# A nanobody against a Microviridae nonstructural protein

The starting design was a 113-residue nanobody set against a nonstructural protein from Microviridae sp. Its structures and binding effects were all predicted by computation, not measured at the bench.

Target sequence: MKTILCSIFDIKSGVYTAPSAFMNDATAIRSATILRADPASPMYAHPEDYVLYKIGEFENTDCSITMETPPIPLGKFIEFKVPAAPTAVDPKNENDPRLEEAKS

Starting design: EVQLVESGGGVVQPGGSLRLSCVASRITISDNVMAWYRQTPGNQRDWLATIGSLGTEYYADSVKGRFTVSRDNAKNTVYLQMNSLRPEDTALYYCRDHNNEYWGQGTLVTVSS

A model of the two together, with the target as the first chain:
Amino acid sequence: MKTILCSIFDIKSGVYTAPSAFMNDATAIRSATILRADPASPMYAHPEDYVLYKIGEFENTDCSITMETPPIPLGKFIEFKVPAAPTAVDPKNENDPRLEEAKS
Amino acid sequence: EVQLVESGGGVVQPGGSLRLSCVASRITISDNVMAWYRQTPGNQRDWLATIGSLGTEYYADSVKGRFTVSRDNAKNTVYLQMNSLRPEDTALYYCRDHNNEYWGQGTLVTVSS
């Protein structure tokens, strides 16, 4: 199974974070959206200063890493739409495929 | 379910230009990060350009200055303007929605005399 490796580039400091693994580009972007919405993260206050990059893939059957050359920008954090705050308290299970994603 | 449909490929002389279109259906792409890739036989897809939901553009060094990505959210469409085409640009060109893991079927570009 392959996972993608991503890093966050801070435009102001000029450095990349230690890489994190995700199932695919969409899950990496979803996690970035969560970070953008988290008041404790710097991406909340300064989403214009951070870029999500895909830097490689990890294959768990042989522990190999394939580098992405050049790194692929998946987006600047300011471009990841933050979901509107819910107005209803109780989520419905009906027709919500995201509940199935929580199993991973 | 969701479809991304590329068009605008064809045969062109070296130094020529083509404009590719990617029309999305059954999904609105205005909030999504969209990209263009290309593939030659026996190789992985190569990333070419990314356009963010607010219009930030990124390019691979191999196409910077020759290719321009753009979007028209009212038409639910992403474009790739390709100028100064070279024989090595011959490939199958794909549109991608990074937010949802969607690929188009591809449009063939052939650069030959």

Numbering runs sequentially along each chain rather than following an antibody scheme.

In CDR1, Asp31 formed a salt bridge with the target's Lys81, and Val33 rested on its Phe80. CDR2 residues Ser53, Leu54 and Thr56 gathered around target Glu79, while Thr50, Tyr58 and the framework's Trp47 met the strand carrying target Pro73. CDR3 faced the helix bearing target Asp25, Ala26 and Ile29, with Arg96 salt-bridged to Asp25.

Each candidate was made from, and compared with, the best design so far, called the reference.

## Binder position 98 and the edge at target Glu79

Modeling suggested that, upon His98Val, the binder gained affinity. Histidine had packed against target Leu74 and shared a backbone hydrogen bond with Ala26; valine instead leaned on target Asp25 and Ile29. Binder Thr50 lost its hydrogen bond to the target strand, but a nonpolar side chain beside the helix may have outweighed that loss. This candidate became the reference.

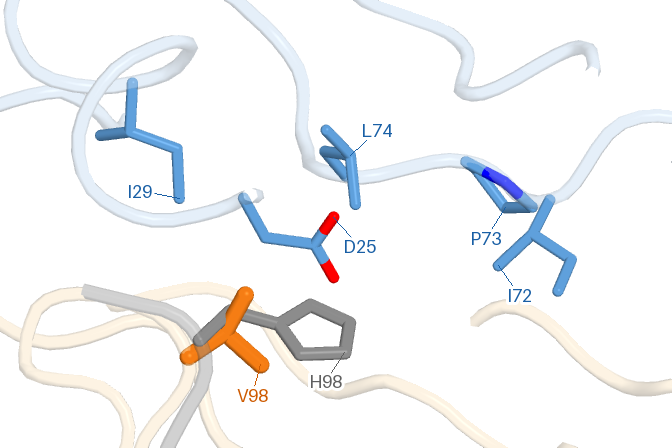
His98Val near target Asp25, Ile29 and Leu74, with the old side chain gray, the new one orange and target residues blue. Throughout, dashed lines are the polar contacts of just the one model drawn; the text counts only contacts that most of the models share.

After Thr56Lys, the binder was predicted to bind more loosely. Threonine had hydrogen-bonded to target Glu79 through both backbone and side chain, whereas lysine merely lay against it. Despite the opposite charges, no salt bridge appeared, so the short hydroxyl-bearing residue seemed the better partner.

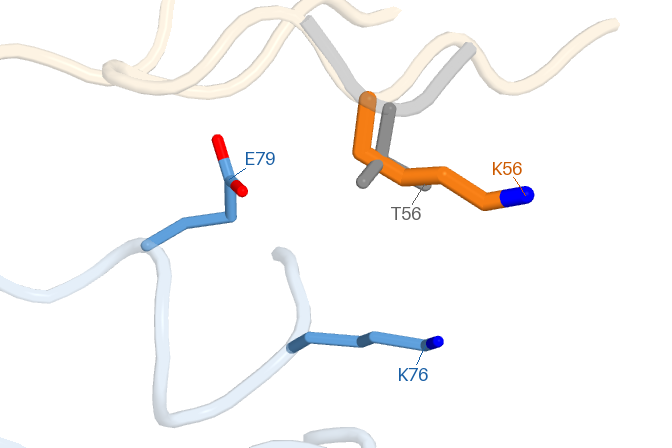
Thr56Lys with target Lys76 and Glu79.

Predicted binding under Val98Glu was severely impaired. No reliable docked arrangement emerged, leaving no new contacts to inspect. Valine had touched target Asp25 and Ile29, and a carboxylate there would plausibly be repelled by the first and poorly solvated beside the second.

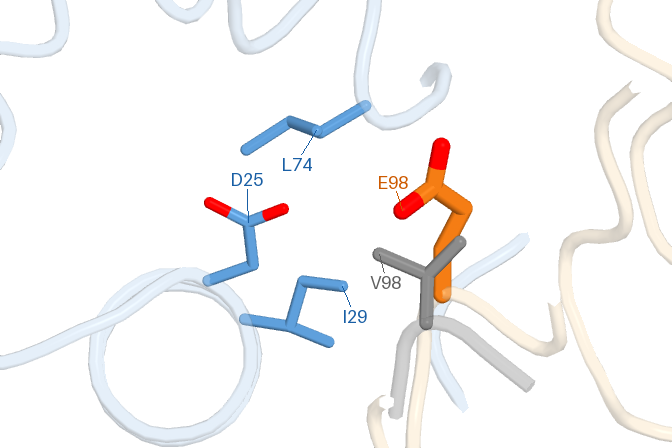
Val98Glu with target Asp25, Ile29 and Leu74.

With Leu54Tyr, modeling suggested a large loss of affinity. Tyrosine kept leucine's packing on target Ile78 and Glu79 and its backbone hydrogen bond, and even reached Lys81. However, the binder shifted on the target, perhaps because the ring was too bulky for the original fit.

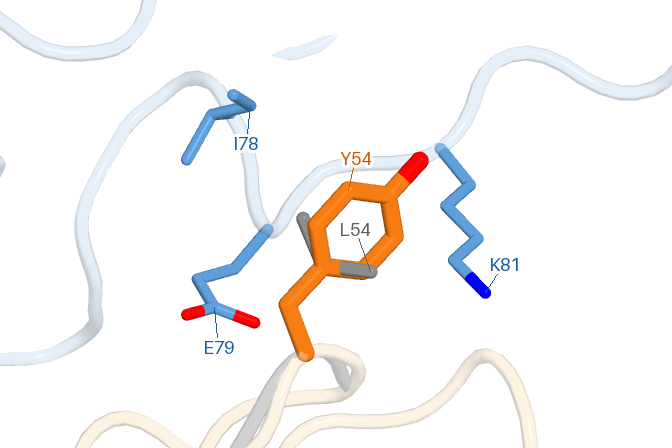
Leu54Tyr with target Ile78, Glu79 and Lys81, the old binder laid onto the new pose.

## CDR2 and CDR3 across the strand and helix

After Tyr58Lys and Arg96His together, the binder was expected to bind far more loosely. The model could not place it with confidence. Tyrosine had covered target Pro73 and arginine had paired with target Asp25, so either replacement, or both, could have been responsible.

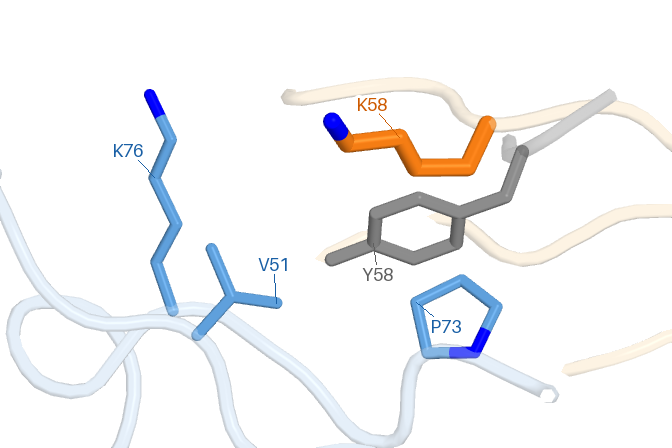
Tyr58Lys with target Val51, Pro73 and Lys76.

Binding under Gly55Arg was predicted to be roughly preserved. Both residues hydrogen-bonded to target Glu79 through the backbone, an interaction that needs no particular side chain. Arginine added no contact of its own, and the reference kept glycine.

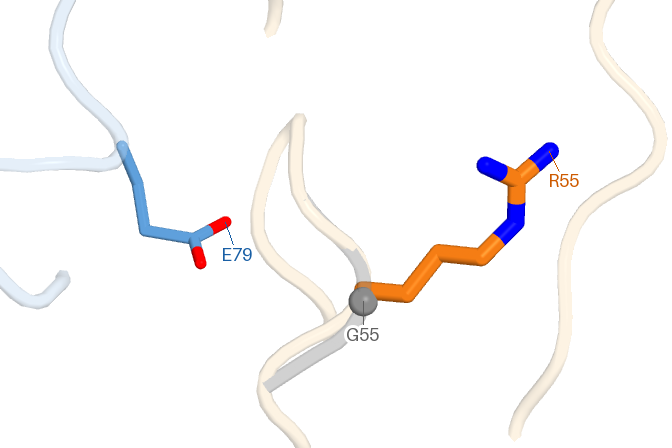
Gly55Arg beside target Glu79.

The pairing of Gly52Asp with Arg96Phe cost the binder much of its modeled affinity. No dependable pose was found. Glycine had only grazed target Glu79, and aspartate would bring a like charge close to it, while phenylalanine could not maintain the salt bridge to target Asp25. Their effects could not be separated.

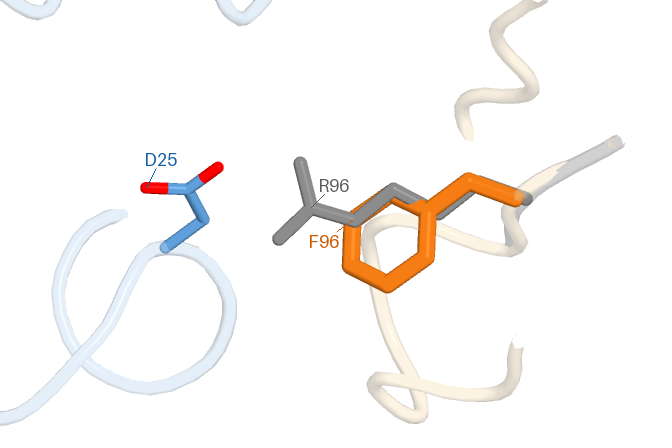
Arg96Phe with target Asp25, the variant laid onto the earlier design's pose.

After Asn100Ser, the binder was predicted to hold the target less tightly. Both side chains only brushed target Ala26, and binder Val33 actually gained packing on target Ile29. The contacts did not explain this decline.

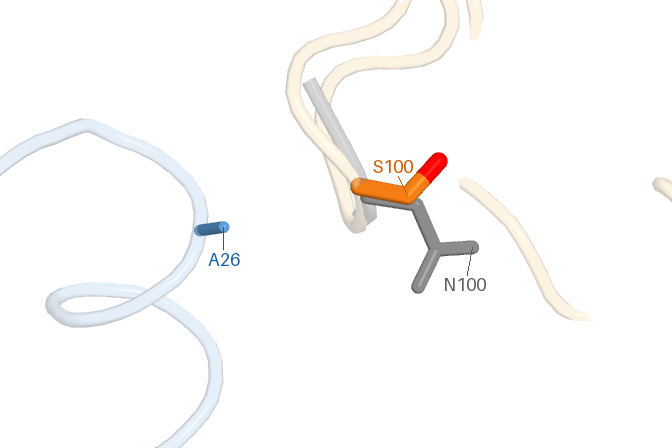
Asn100Ser beside target Ala26.

Computed binding under Leu54Thr was impaired. Threonine hydrogen-bonded to target Glu79 and packed against it, but no longer reached Ile78, and the neighboring binder Gly55 lost its backbone hydrogen bond. Taken with the tyrosine result, this suggested that the site preferred a medium-sized aliphatic side chain.

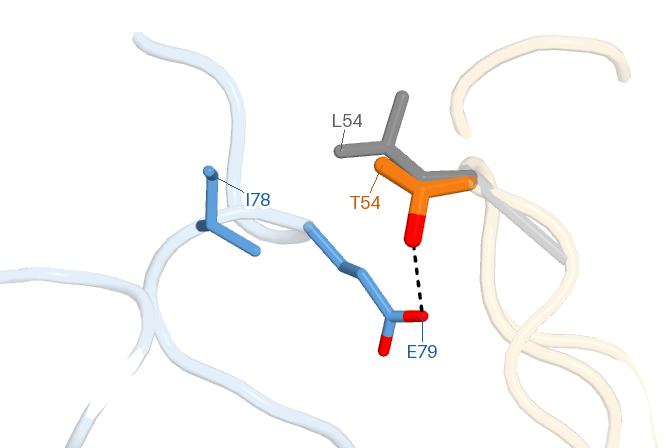
Leu54Thr with target Ile78 and Glu79, the old binder laid onto the new pose.

Modeling suggested that, upon Tyr58Arg, the binder lost a great deal of affinity. It again lacked a credible pose, this time through a lone replacement. Aromatic rings stack well against proline, and a flexible cation probably made a poor cover for target Pro73, especially with target Lys76 nearby.

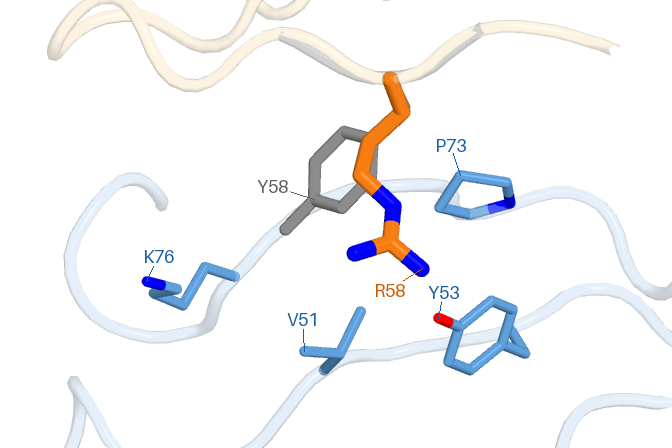
Tyr58Arg with target Val51, Tyr53, Pro73 and Lys76, the variant laid onto the earlier design's pose.

## The charged contacts and the surface around target Pro73

After Asp31Tyr, the binder was expected to bind more weakly. Aspartate had packed against target Lys81 and formed a salt bridge with it; tyrosine made only glancing contact with the target's Glu79, Lys81 and Asp96. The larger side chain apparently offered little in exchange for the charge pair.

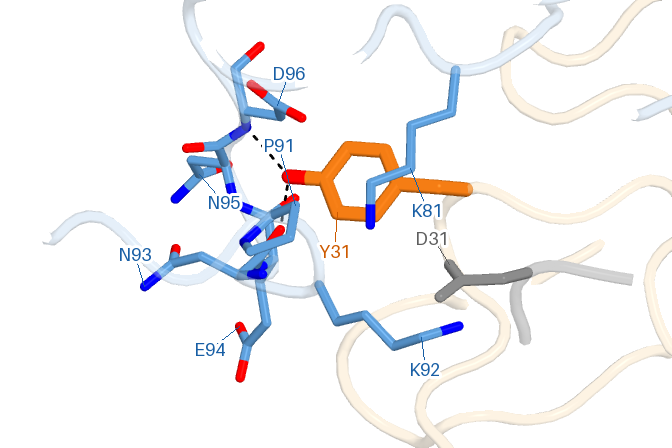
Asp31Tyr with target Lys81 and the stretch from Pro91 to Asp96.

Binding under Tyr58Ile combined with Arg96Asp was predicted to be greatly impaired. The placement of the binder became uncertain. This candidate removed the ring from target Pro73 and put a negative charge where arginine had met target Asp25. Both were plausible liabilities, though neither was isolated here.

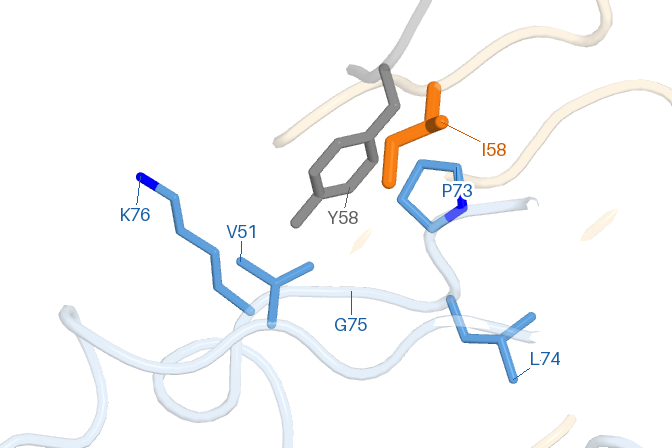
Tyr58Ile with target Val51, Pro73, Leu74, Gly75 and Lys76.

Upon Tyr58Trp and Val98Leu together, the binder gained affinity in the model. Where tyrosine had packed only on target Pro73, tryptophan also spread over Val51, Gly75 and Lys76. Leucine traded valine's contacts for packing on target Leu74 and a backbone hydrogen bond with Ala26. Binder Thr50 recovered its hydrogen bond, although Asn99 slipped off target Ile29. Broader nonpolar coverage may have helped, but the credit belonged to the pair, and both were carried into the new reference.

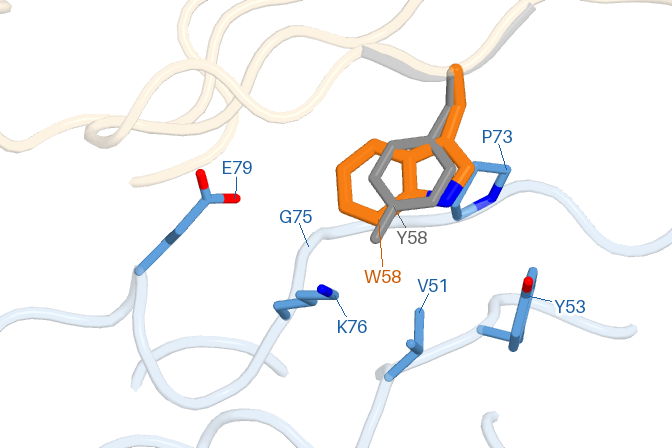
Tyr58Trp with target Val51, Tyr53, Pro73, Gly75, Lys76 and Glu79.

After Arg96Trp, the binder's predicted grip was weaker. Tryptophan hydrogen-bonded to target Asp25 but could not supply arginine's salt bridge. Other CDR3 residues gained packing, while binder Leu54 and Gly55 lost their backbone hydrogen bonds to target Glu79. As the only replacement of Arg96 tried alone, this gave the clearest hint that its positive charge mattered.

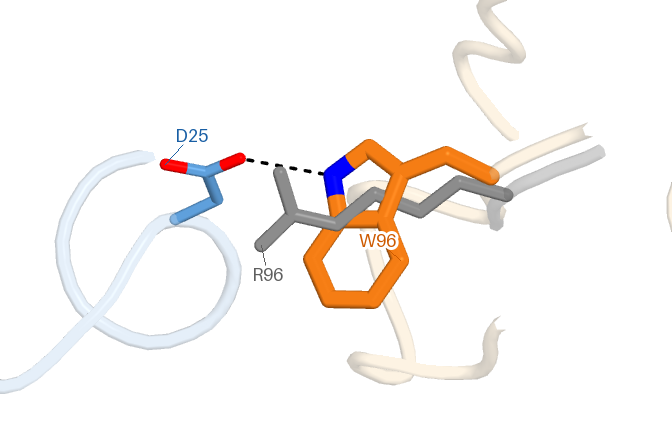
Arg96Trp beside target Asp25.

Predicted binding under Thr50Tyr was badly impaired. Like threonine, tyrosine hydrogen-bonded to the backbone of target Pro73, and it added packing on Ile72, Pro73 and Leu74. Yet binder Leu98 lost its backbone hydrogen bond and Arg96 its packing on target Asp25. The ring may have crowded CDR3; extra local contact did not guarantee a better interface.

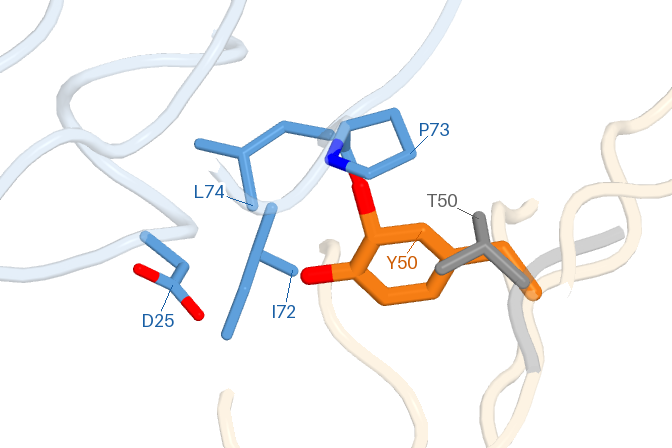
Thr50Tyr with target Asp25, Ile72, Pro73 and Leu74.

## The helix tip and the patch at target Phe80

Modeling suggested that Glu101Ser raised the binder's affinity. Glutamate had hydrogen-bonded to the backbone of target Asp25 and Ala26, but held its negative charge close to Asp25. Serine hydrogen-bonded to target Asn24, Asp25 and the Ala26 backbone, and binder Thr50 and Asn99 gained packing. A short, neutral side chain seemed to fit the start of this helix well, and the candidate became the reference.

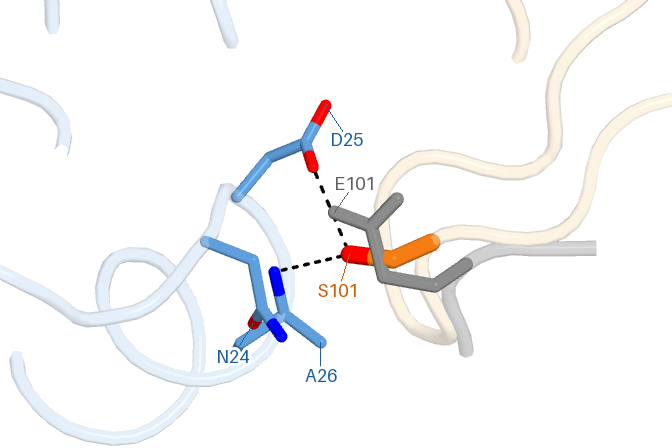
Glu101Ser with target Asn24, Asp25 and Ala26.

After Val33Asn and Ser101Asp together, the binder was predicted to bind about as before. Asparagine exchanged valine's packing on target Phe80 for a hydrogen bond to the Leu74 backbone. Aspartate gave up serine's hydrogen bonds and scarcely met target Asn24 and Ala26. The effects may have offset each other, or both may have been small; either way, an acid at 101 was tolerated in this pairing. The reference stayed unchanged.

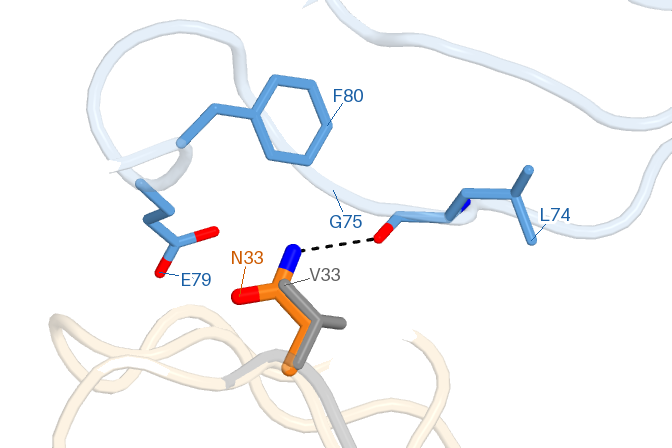
Val33Asn with target Leu74, Gly75, Glu79 and Phe80.

Binding under Val33Pro was expected to be impaired. Proline only skimmed target Ile29, Leu74 and Phe80, and binder Asn99 lost its packing on Ile29. Unlike valine or asparagine, it made no firm contact, and its constrained backbone may also have been unsuitable.

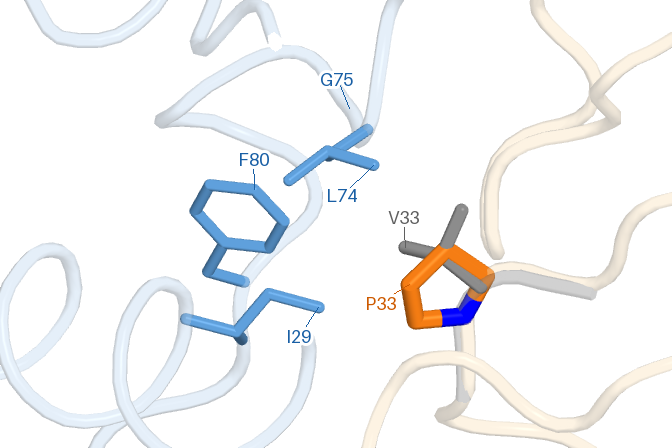
Val33Pro with target Ile29, Leu74, Gly75 and Phe80.

## What the target wants from a binder

The best design carried Tyr58Trp, His98Leu (by way of valine) and Glu101Ser. It was predicted to bind far better than the starting design, with a confidently modeled interface.

Final design: EVQLVESGGGVVQPGGSLRLSCVASRITISDNVMAWYRQTPGNQRDWLATIGSLGTEWYADSVKGRFTVSRDNAKNTVYLQMNSLRPEDTALYYCRDLNNSYWGQGTLVTVSS

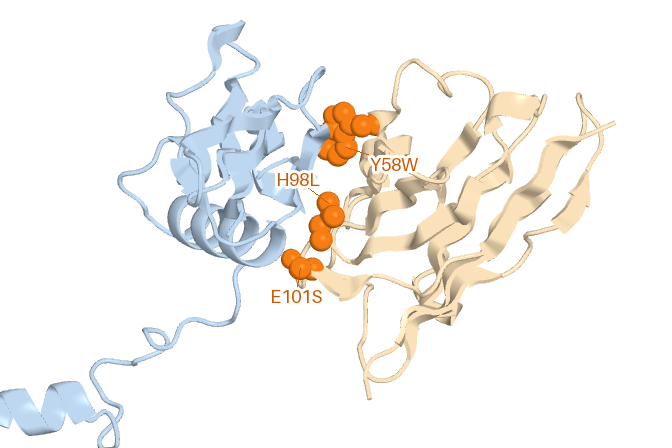
The final complex, with the target pale blue, the binder pale orange and side chains that differ from the start shown as orange spheres.

The predictions favored a nonpolar center: an aromatic residue at binder position 58 over target Pro73, alongside the binder's Trp47, and an aliphatic one at 98 between the target's helix and Leu74. Tryptophan and leucine served best, though they were only tried together. Leucine at 54 suited target Ile78, and valine at 33 suited Phe80.

Around that center, they favored complementary charges, with binder Asp31 facing target Lys81 and Arg96 facing Asp25. Small hydroxyl-bearing residues did well at the hydrogen-bonding sites: binder Thr50 at the target's Pro73 backbone, Thr56 at Glu79 and Ser101 at Asn24 and Asp25. Position 55 tolerated arginine, while position 100 preferred asparagine to serine for unclear reasons.

The predictions argued most strongly against arginine at 58, glutamate at 98 and bulky tyrosine at 50 or 54. They also discouraged proline at 33, threonine at 54, lysine at 56, and trading either salt bridge for an aromatic ring.